Client: The target is WD repeat domain 61: MDVKLRQHANLIGTLSGHGSWVLSVDCSPDNTHFVSCSSDKTVKVWEIASKECIHTFNEHLDQVWCAKYNHNGSKVVSVSDDRTINIYDCPT

The starting nanobody, numbered sequentially along its chain, is: QVQLQESGGGLVQPGGSLRLSCAASGTTFSDFLVGWYRQAPGKERELVASIVDGRYILYAESVEGRFTISRDNVKNTLYLQMNSLKPEDTAMYYCRDFMYDSWGQGTQVTVSS

Co-folded model of the target and the binder:
């Protein structure tokens, strides 16, 4: 007799606020925040503990494919169909 | 902490080709944002080609189809292959890794008719 025990990932929240498809997410290096980007042309920063969107970047003119933190979380880069790359400062 | 050295610039006729190299030392190129910028006299630096997240490649509209960015992680080197060069491509070309806020010294590309 063999009983297999599995540890599953548990859903701890659903964060809503993008007006269209979410195309990419990235967690901050200290695991306190994450960034999301969307077909709605925005990049949003979320605080994991509070589950709140704490900032929205509205600078892109078309859908945003990628948003990513640098190694220490001080910057975010985004890439868009508007043929631009934006770099944001993320003061802590 | 990263030191960047551009090379491969020079004088070339319109329609010609050059391959720029950017060697990094002190650390390896990151998977955040690396790229090539250029600055013509009297103009601001402009992004020419970039690799974001180690995989998304973006070109300025003015160079798309003519320039190709690539990287060699074994040699820790970033490349820009520039084909079908035009006089408006004349500029100082810089590489950058945005993880470190580092600029190289630049390499001059001059396209003269």
């Amino acid at each position: 007799m063999d009983v297999k025990l599995r540890q599953h990932a548990n859903l701890i929240g659903t964060l809503s606020g993008h007006g269209s498809w979410v195309l990419s997410v990235d967690c901050s290096p200290d695991n306190t925040h994450f960034v999301s980007c969307s077909s709605d042309k925005t990049v949003k920063v979320w605080e994991i503990a509070s589950k709140e969107c704490i900032h929205t970047f509205n600078e892109h003119l078309d859908q945003v494919w990628c948003a990513k933190y640098n190694h220490n979380g001080s910057k975010v880069v985004s890439v868009s169909d508007d043929r631009t790359i934006n770099i944001y400062d993320c003061p802590t | 902490q990263v030191q960047l050295q551009e090379s491969g610039g020079g004088l070339v006729q319109p329609g010609g080709s050059l391959r720029l190299s950017c060697a990094a030392s002190g650390t390896t190129f990151s998977d955040f944002l690396v790229g090539w910028y250029r600055q013509a006299p009297g103009k601001e630096r402009e992004l020419v080609a970039s690799i974001v997240d180690g995989r998304y490649i973006l070109y300025a509209e003015s160079v798309e189809g003519r320039f190709t960015i690539s990287r060699d992680n074994v040699k820790n080197t970033l490349y820009l292959q520039m084909n079908s060069l035009k006089p408006e491509d004349t500029a100082m070309y810089y590489c950058r890794d945005f993880m470190y806020d580092s600029w190289g010294q630049g390499t001059q590309v001059t396209v003269s008719s």

Every effect on binding discussed here is a prediction from computed structures, with nothing measured.

What do S50D and V52A do together in CDR2? S50 only grazes target I85, while V52 rests against target V79.

Consultant: The pair is predicted to weaken binding, and the variant has no reliable pose. Alanine may leave a hydrophobic gap, or aspartate may sit poorly beside an isoleucine. The starting design remains the reference.

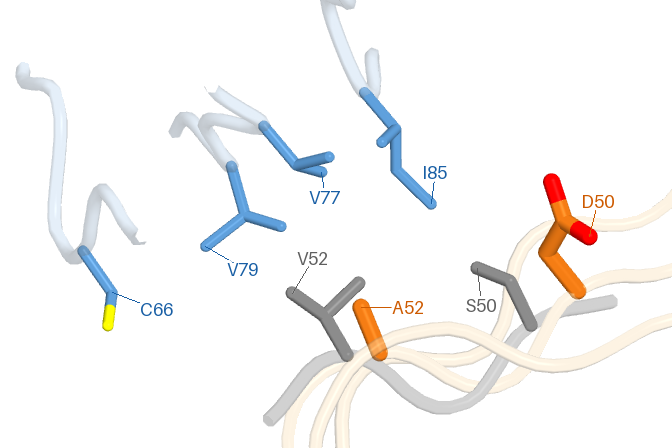
V52A and S50D near target V77, V79 and I85, with old side chains in gray, new ones in orange and target residues in blue. In every panel, a dashed line is a polar contact in that particular model; the text follows the consensus of the predictions, so the two can differ.

Client: Binder D53 forms a salt bridge with target K68. What about D53L?

Consultant: It ranks lower, with an uncertain pose. Leucine cannot pair with lysine, and a greasy side chain may be unwelcome beside that charge.

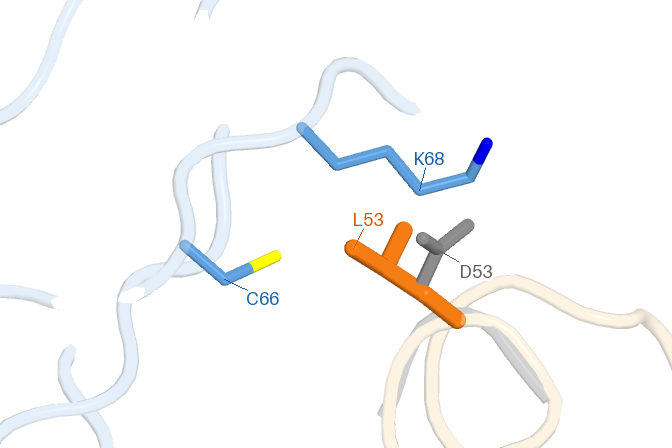
D53L laid onto the reference pose, near target C66 and K68.

Client: And Y59S in CDR2 with D101K in CDR3? The old residues lightly touch target R83 and K75, respectively.

Consultant: This combination is predicted to be deleterious, and no dependable pose emerges. The new lysine could repel target K75, though losing the tyrosine could matter too.

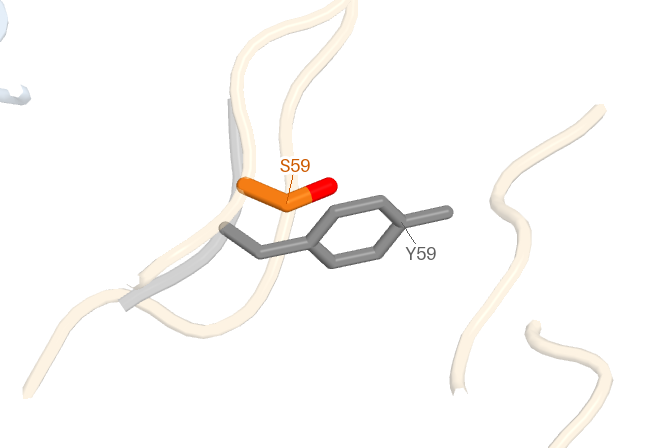
Y59S, with no target residue close enough to be drawn.

Client: How does D53Q fare at the site of the salt bridge to target K68?

Consultant: It is predicted to be neutral, so the reference stands. Q53 lies against target C66, binder V52 and Y56 gain contact with target W65, and binder L33 loses target V77. The salt bridge seems replaceable, at least with this polar residue.

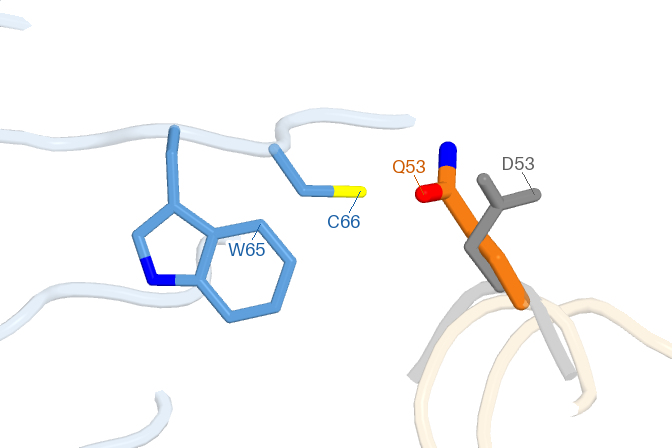
D53Q near target W65 and C66, with the old binder laid onto the new pose.

Client: What about V52F with D101W? V52 contacts target V79, and D101 brushes target K75.

Consultant: The variant ranks lower and cannot be placed with confidence. Either large ring might crowd the interface.

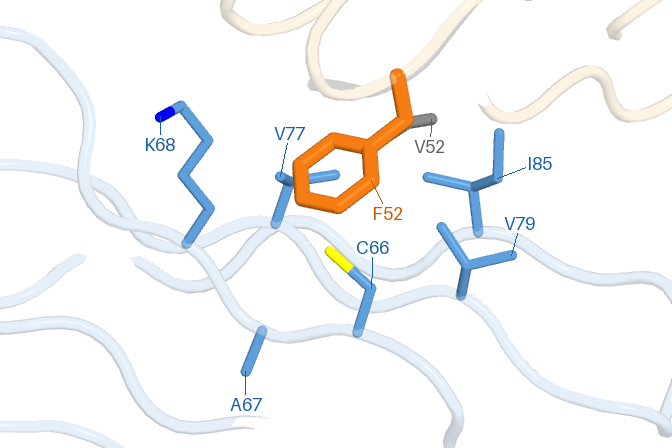
V52F laid onto the reference pose, near target C66, V77, V79 and I85.

Client: In CDR3, M99 leans on target H71. What does M99S do?

Consultant: It is predicted to strengthen binding, and this variant becomes the reference. S99 hydrogen-bonds to both the side chain and backbone of target H71, with its own backbone taking part. Binder D53 also gains contact with target C66. A small polar residue probably suits this target loop because it offers hydrogen bonds that methionine did not make.

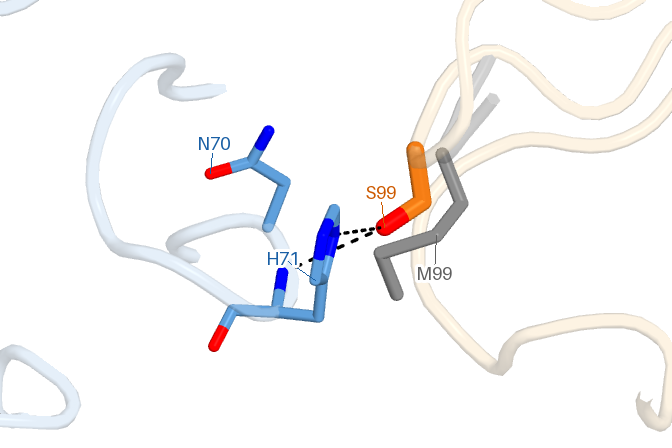
M99S beside target N70 and H71.

Client: D53 now touches target C66 as well as pairing with target K68. What happens with D53V?

Consultant: Predicted binding weakens, and the pose is unresolved. As with leucine, a branched hydrophobic side chain seems a poor neighbor for the lysine.

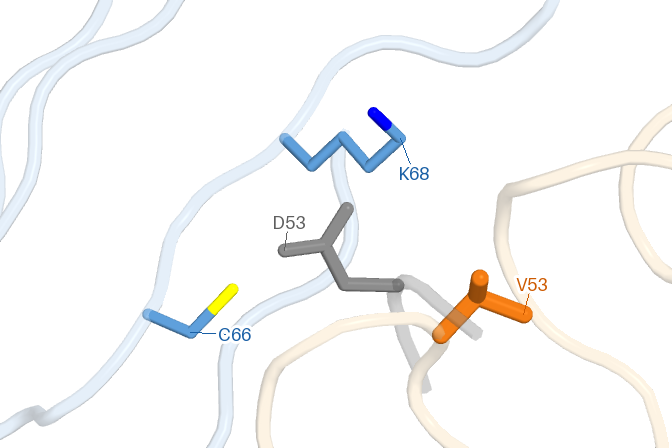
D53V laid onto the reference pose, near target C66 and K68.

Client: Suppose D53G comes with F98D. D53 has those same contacts, and F98 in CDR3 sits against target I87.

Consultant: Together they are predicted to be beneficial, and both enter the reference. G53 only skims target C66 and K68. D98 keeps the contact with target I87 and adds a hydrogen bond from its backbone to target K75, while binder Y56 gains target V79. Glycine may let CDR2 settle, and aspartate may suit the nearby positive charge, but neither edit can take the credit alone.

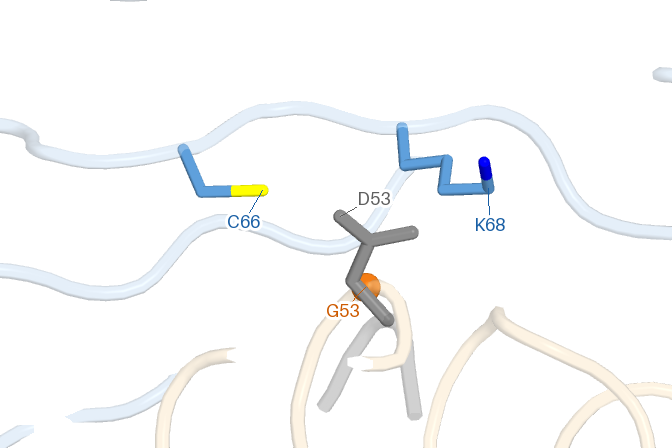
D53G near target C66 and K68.

Client: What about L33N with D101K? L33 in CDR1 nestles among target V77, I85 and I87, and D101 now has a salt bridge to target K75.

Consultant: They are predicted to weaken binding sharply, leaving no trustworthy pose. Asparagine would put a polar group on a hydrophobic patch, and lysine would turn attraction into repulsion. Either could be responsible.

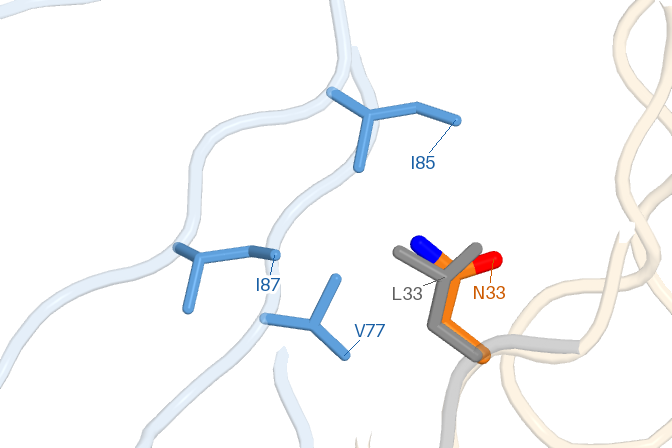
L33N laid onto the reference pose, near target V77, I85 and I87.

Client: And V52M with L58G in CDR2? V52 covers target V77, V79 and I85, while L58 lies along target R83, T84 and I85.

Consultant: That variant ranks far lower. M52 touches target C66, V77, S78 and V79 but no longer I85, and G58 holds no lasting contact. Binder Y59 also loses its backbone hydrogen bond to target R83. Removing the leucine plausibly loosens this edge, although methionine may share the blame.

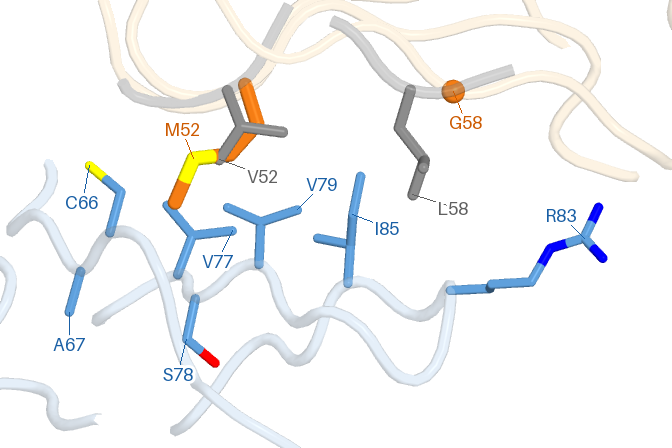
V52M and L58G near target C66, V77, V79, R83 and I85.

Client: How about L33V with S50F? L33 contacts target V77, I85 and I87, and S50 just reaches I85.

Consultant: The prediction is strongly deleterious, with no convincing pose. Valine may be too short for the patch, or phenylalanine too large for the serine's space.

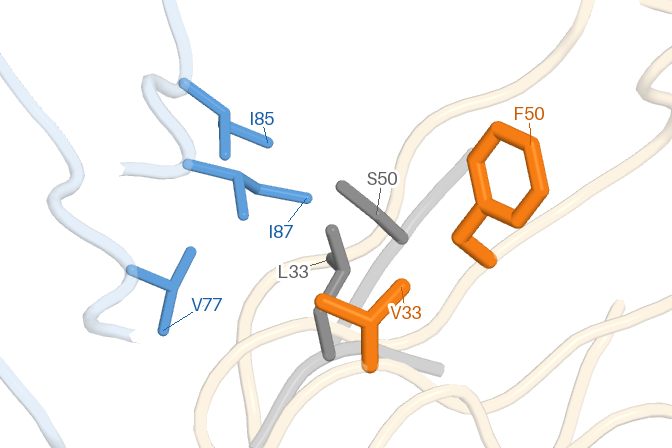
L33V and S50F near target V77, I85 and I87.

Client: What if S50F, at that light contact with target I85, accompanies F32L? F32 in CDR1 spans target K68, Y69, N70, K75, V76 and V77.

Consultant: This also ranks much lower and has no reliable pose. Leucine may not cover what the flat ring does, but S50F appears in both variants and could explain both losses.

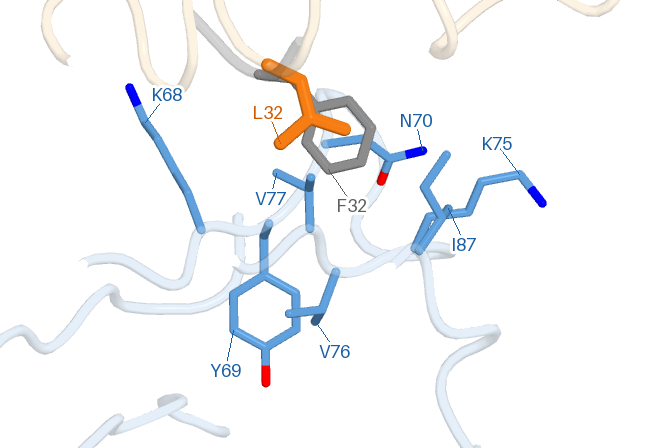
F32L near target K68, Y69, N70, K75, V76 and V77.

Client: What do D31N and S99L do? D31 in CDR1 grazes target K68, and S99 hydrogen-bonds to target H71.

Consultant: Binding is predicted to weaken greatly, and the placement is uncertain. Leucine has no side-chain group for hydrogen bonding, while D31N removes a negative charge near a lysine. Their effects cannot be separated.

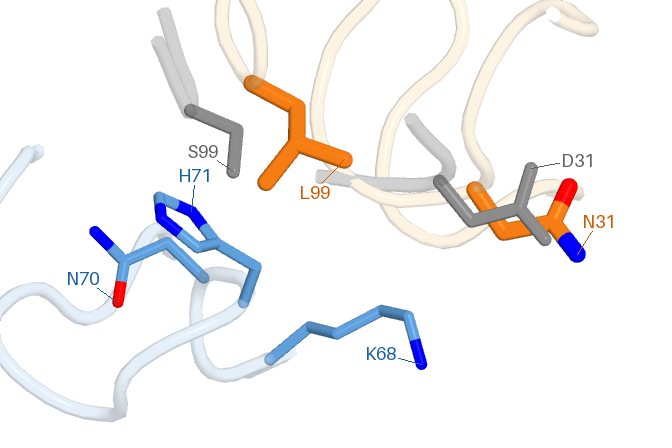
S99L and D31N near target K68, N70 and H71.

Client: And L58W alone, where leucine lies along target R83, T84 and I85?

Consultant: It ranks lower. W58 keeps target I85 and hydrogen-bonds to the backbone of target R83, but binder Y59 loses its own backbone bond to that arginine. The larger ring seems to trade one hydrogen bond for another while fitting less well.

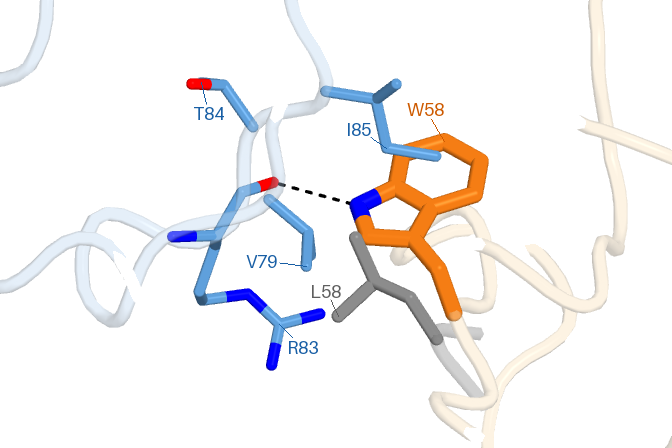
L58W near target V79, R83, T84 and I85.

Client: What about F32N with L33F? F32 spans target K68 to N70 and K75 to V77, and L33 meets target V77, I85 and I87.

Consultant: The pair is predicted to be highly deleterious, and no credible pose results. Moving the ring one position along may both uncover the surface under residue 32 and overfill the space at 33.

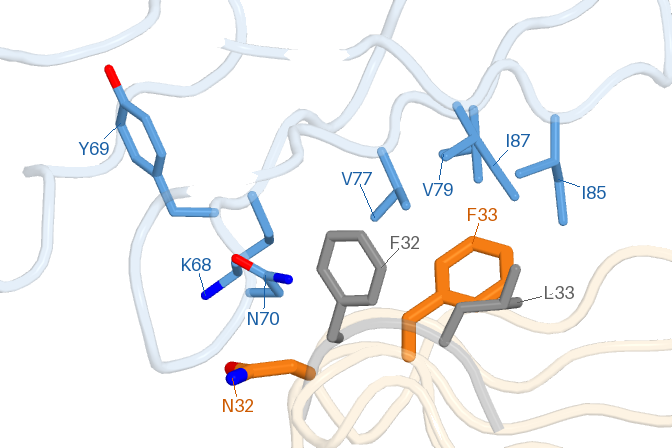
F32N and L33F near target K68, Y69, N70, V77, I85 and I87.

Client: Y56 in CDR2 rests on target W65, C66 and V79. How does Y56M compare?

Consultant: It is predicted to weaken binding. M56 touches the same residues, yet binder Y59 loses its backbone hydrogen bond to target R83. A rigid aromatic ring may steady CDR2 better than a flexible chain.

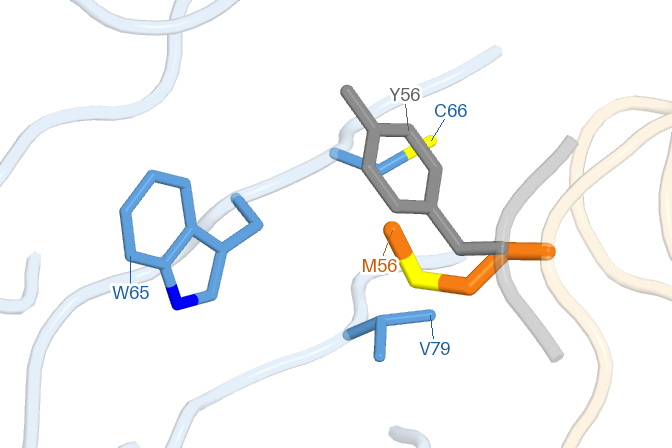
Y56M near target W65, C66 and V79.

Client: And L33I with S99K? L33 sits on target V77, I85 and I87, and S99 bonds to target H71.

Consultant: The variant falls far down the ranking, without a dependable pose. Isoleucine branches closer to the backbone than leucine and may fit differently, while lysine may be too long to reproduce serine's hydrogen bonds.

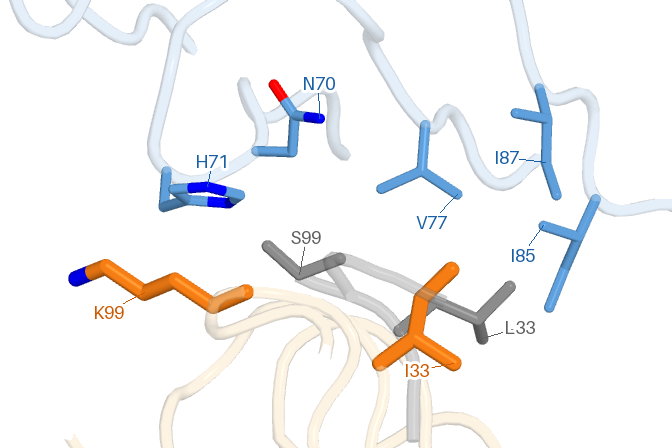
L33I and S99K near target N70, H71, V77, I85 and I87.

Client: What about R55H with S99D? R55 in CDR2 has no consistent target contact, and S99 hydrogen-bonds to target H71.

Consultant: These edits are predicted to strengthen binding, and both are kept. D99 hydrogen-bonds to the side chain and backbone of target H71 and nestles against target N70 and H71. H55 brushes target C66, while binder F32 loses target K68 and binder Y56 loses target C66. Aspartate's short polar side chain plausibly suits the loop, but R55H may contribute too.

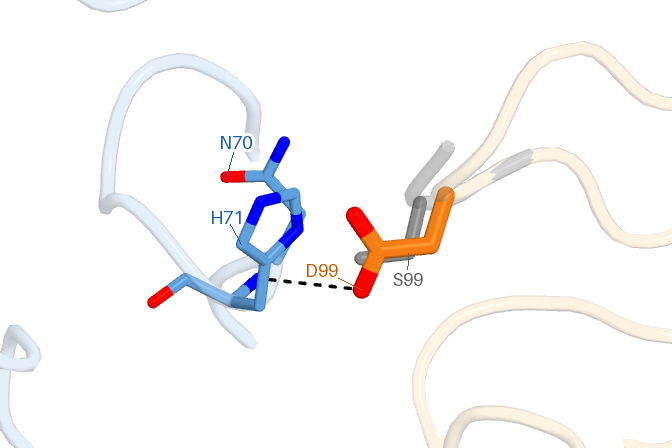
S99D beside target N70 and H71.

Client: Which design ranks highest overall?

Consultant: That last variant, which differs from the start by D53G, R55H, F98D and M99D. It ranks far higher than the starting design, though its predicted interface is only moderately confident.

Its sequence is: QVQLQESGGGLVQPGGSLRLSCAASGTTFSDFLVGWYRQAPGKERELVASIVGGHYILYAESVEGRFTISRDNVKNTLYLQMNSLKPEDTAMYYCRDDDYDSWGQGTQVTVSS

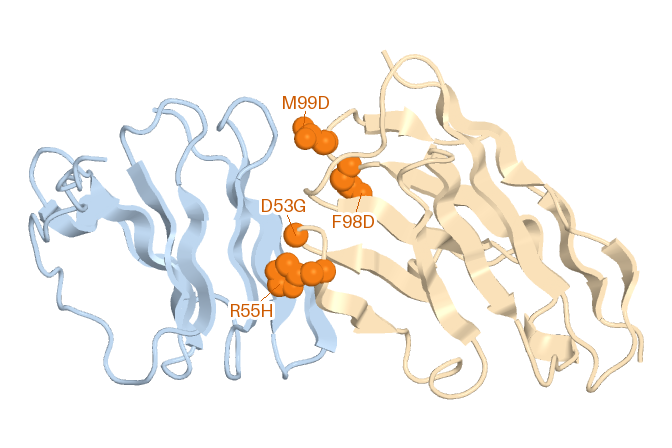
The final complex, with the target in pale blue, the binder in pale orange and side chains that differ from the start as orange spheres.

Client: What does this target want from a binder?

Consultant: The predictions favor hydrophobic cover over the target's strand residues V77, V79, I85 and I87, supplied by binder L33, V52 and L58. Aromatic residues flank them, with F32 against target Y69, N70 and K75 to V77, and Y56 against target W65 and V79.

Around that center, they favor polar partners. A short hydrogen-bonding residue at binder 99, serine or aspartate, suits target H71. Binder D101 pairs with target K75, and binder E64, in the framework, pairs with target R83, which also bonds to the backbone of binder Y59. Binder 53 tolerates glutamine, or glycine alongside D98, so its salt bridge to target K68 appears optional.

The predictions argue against leucine or valine at binder 53, methionine at 56 and tryptophan at 58. With less certainty, because the edits come in pairs, they also disfavor reshaping binder 32, 33, 50 or 52, stripping the side chain from 58, placing leucine or lysine at 99, and setting a positive charge at 101 opposite target K75.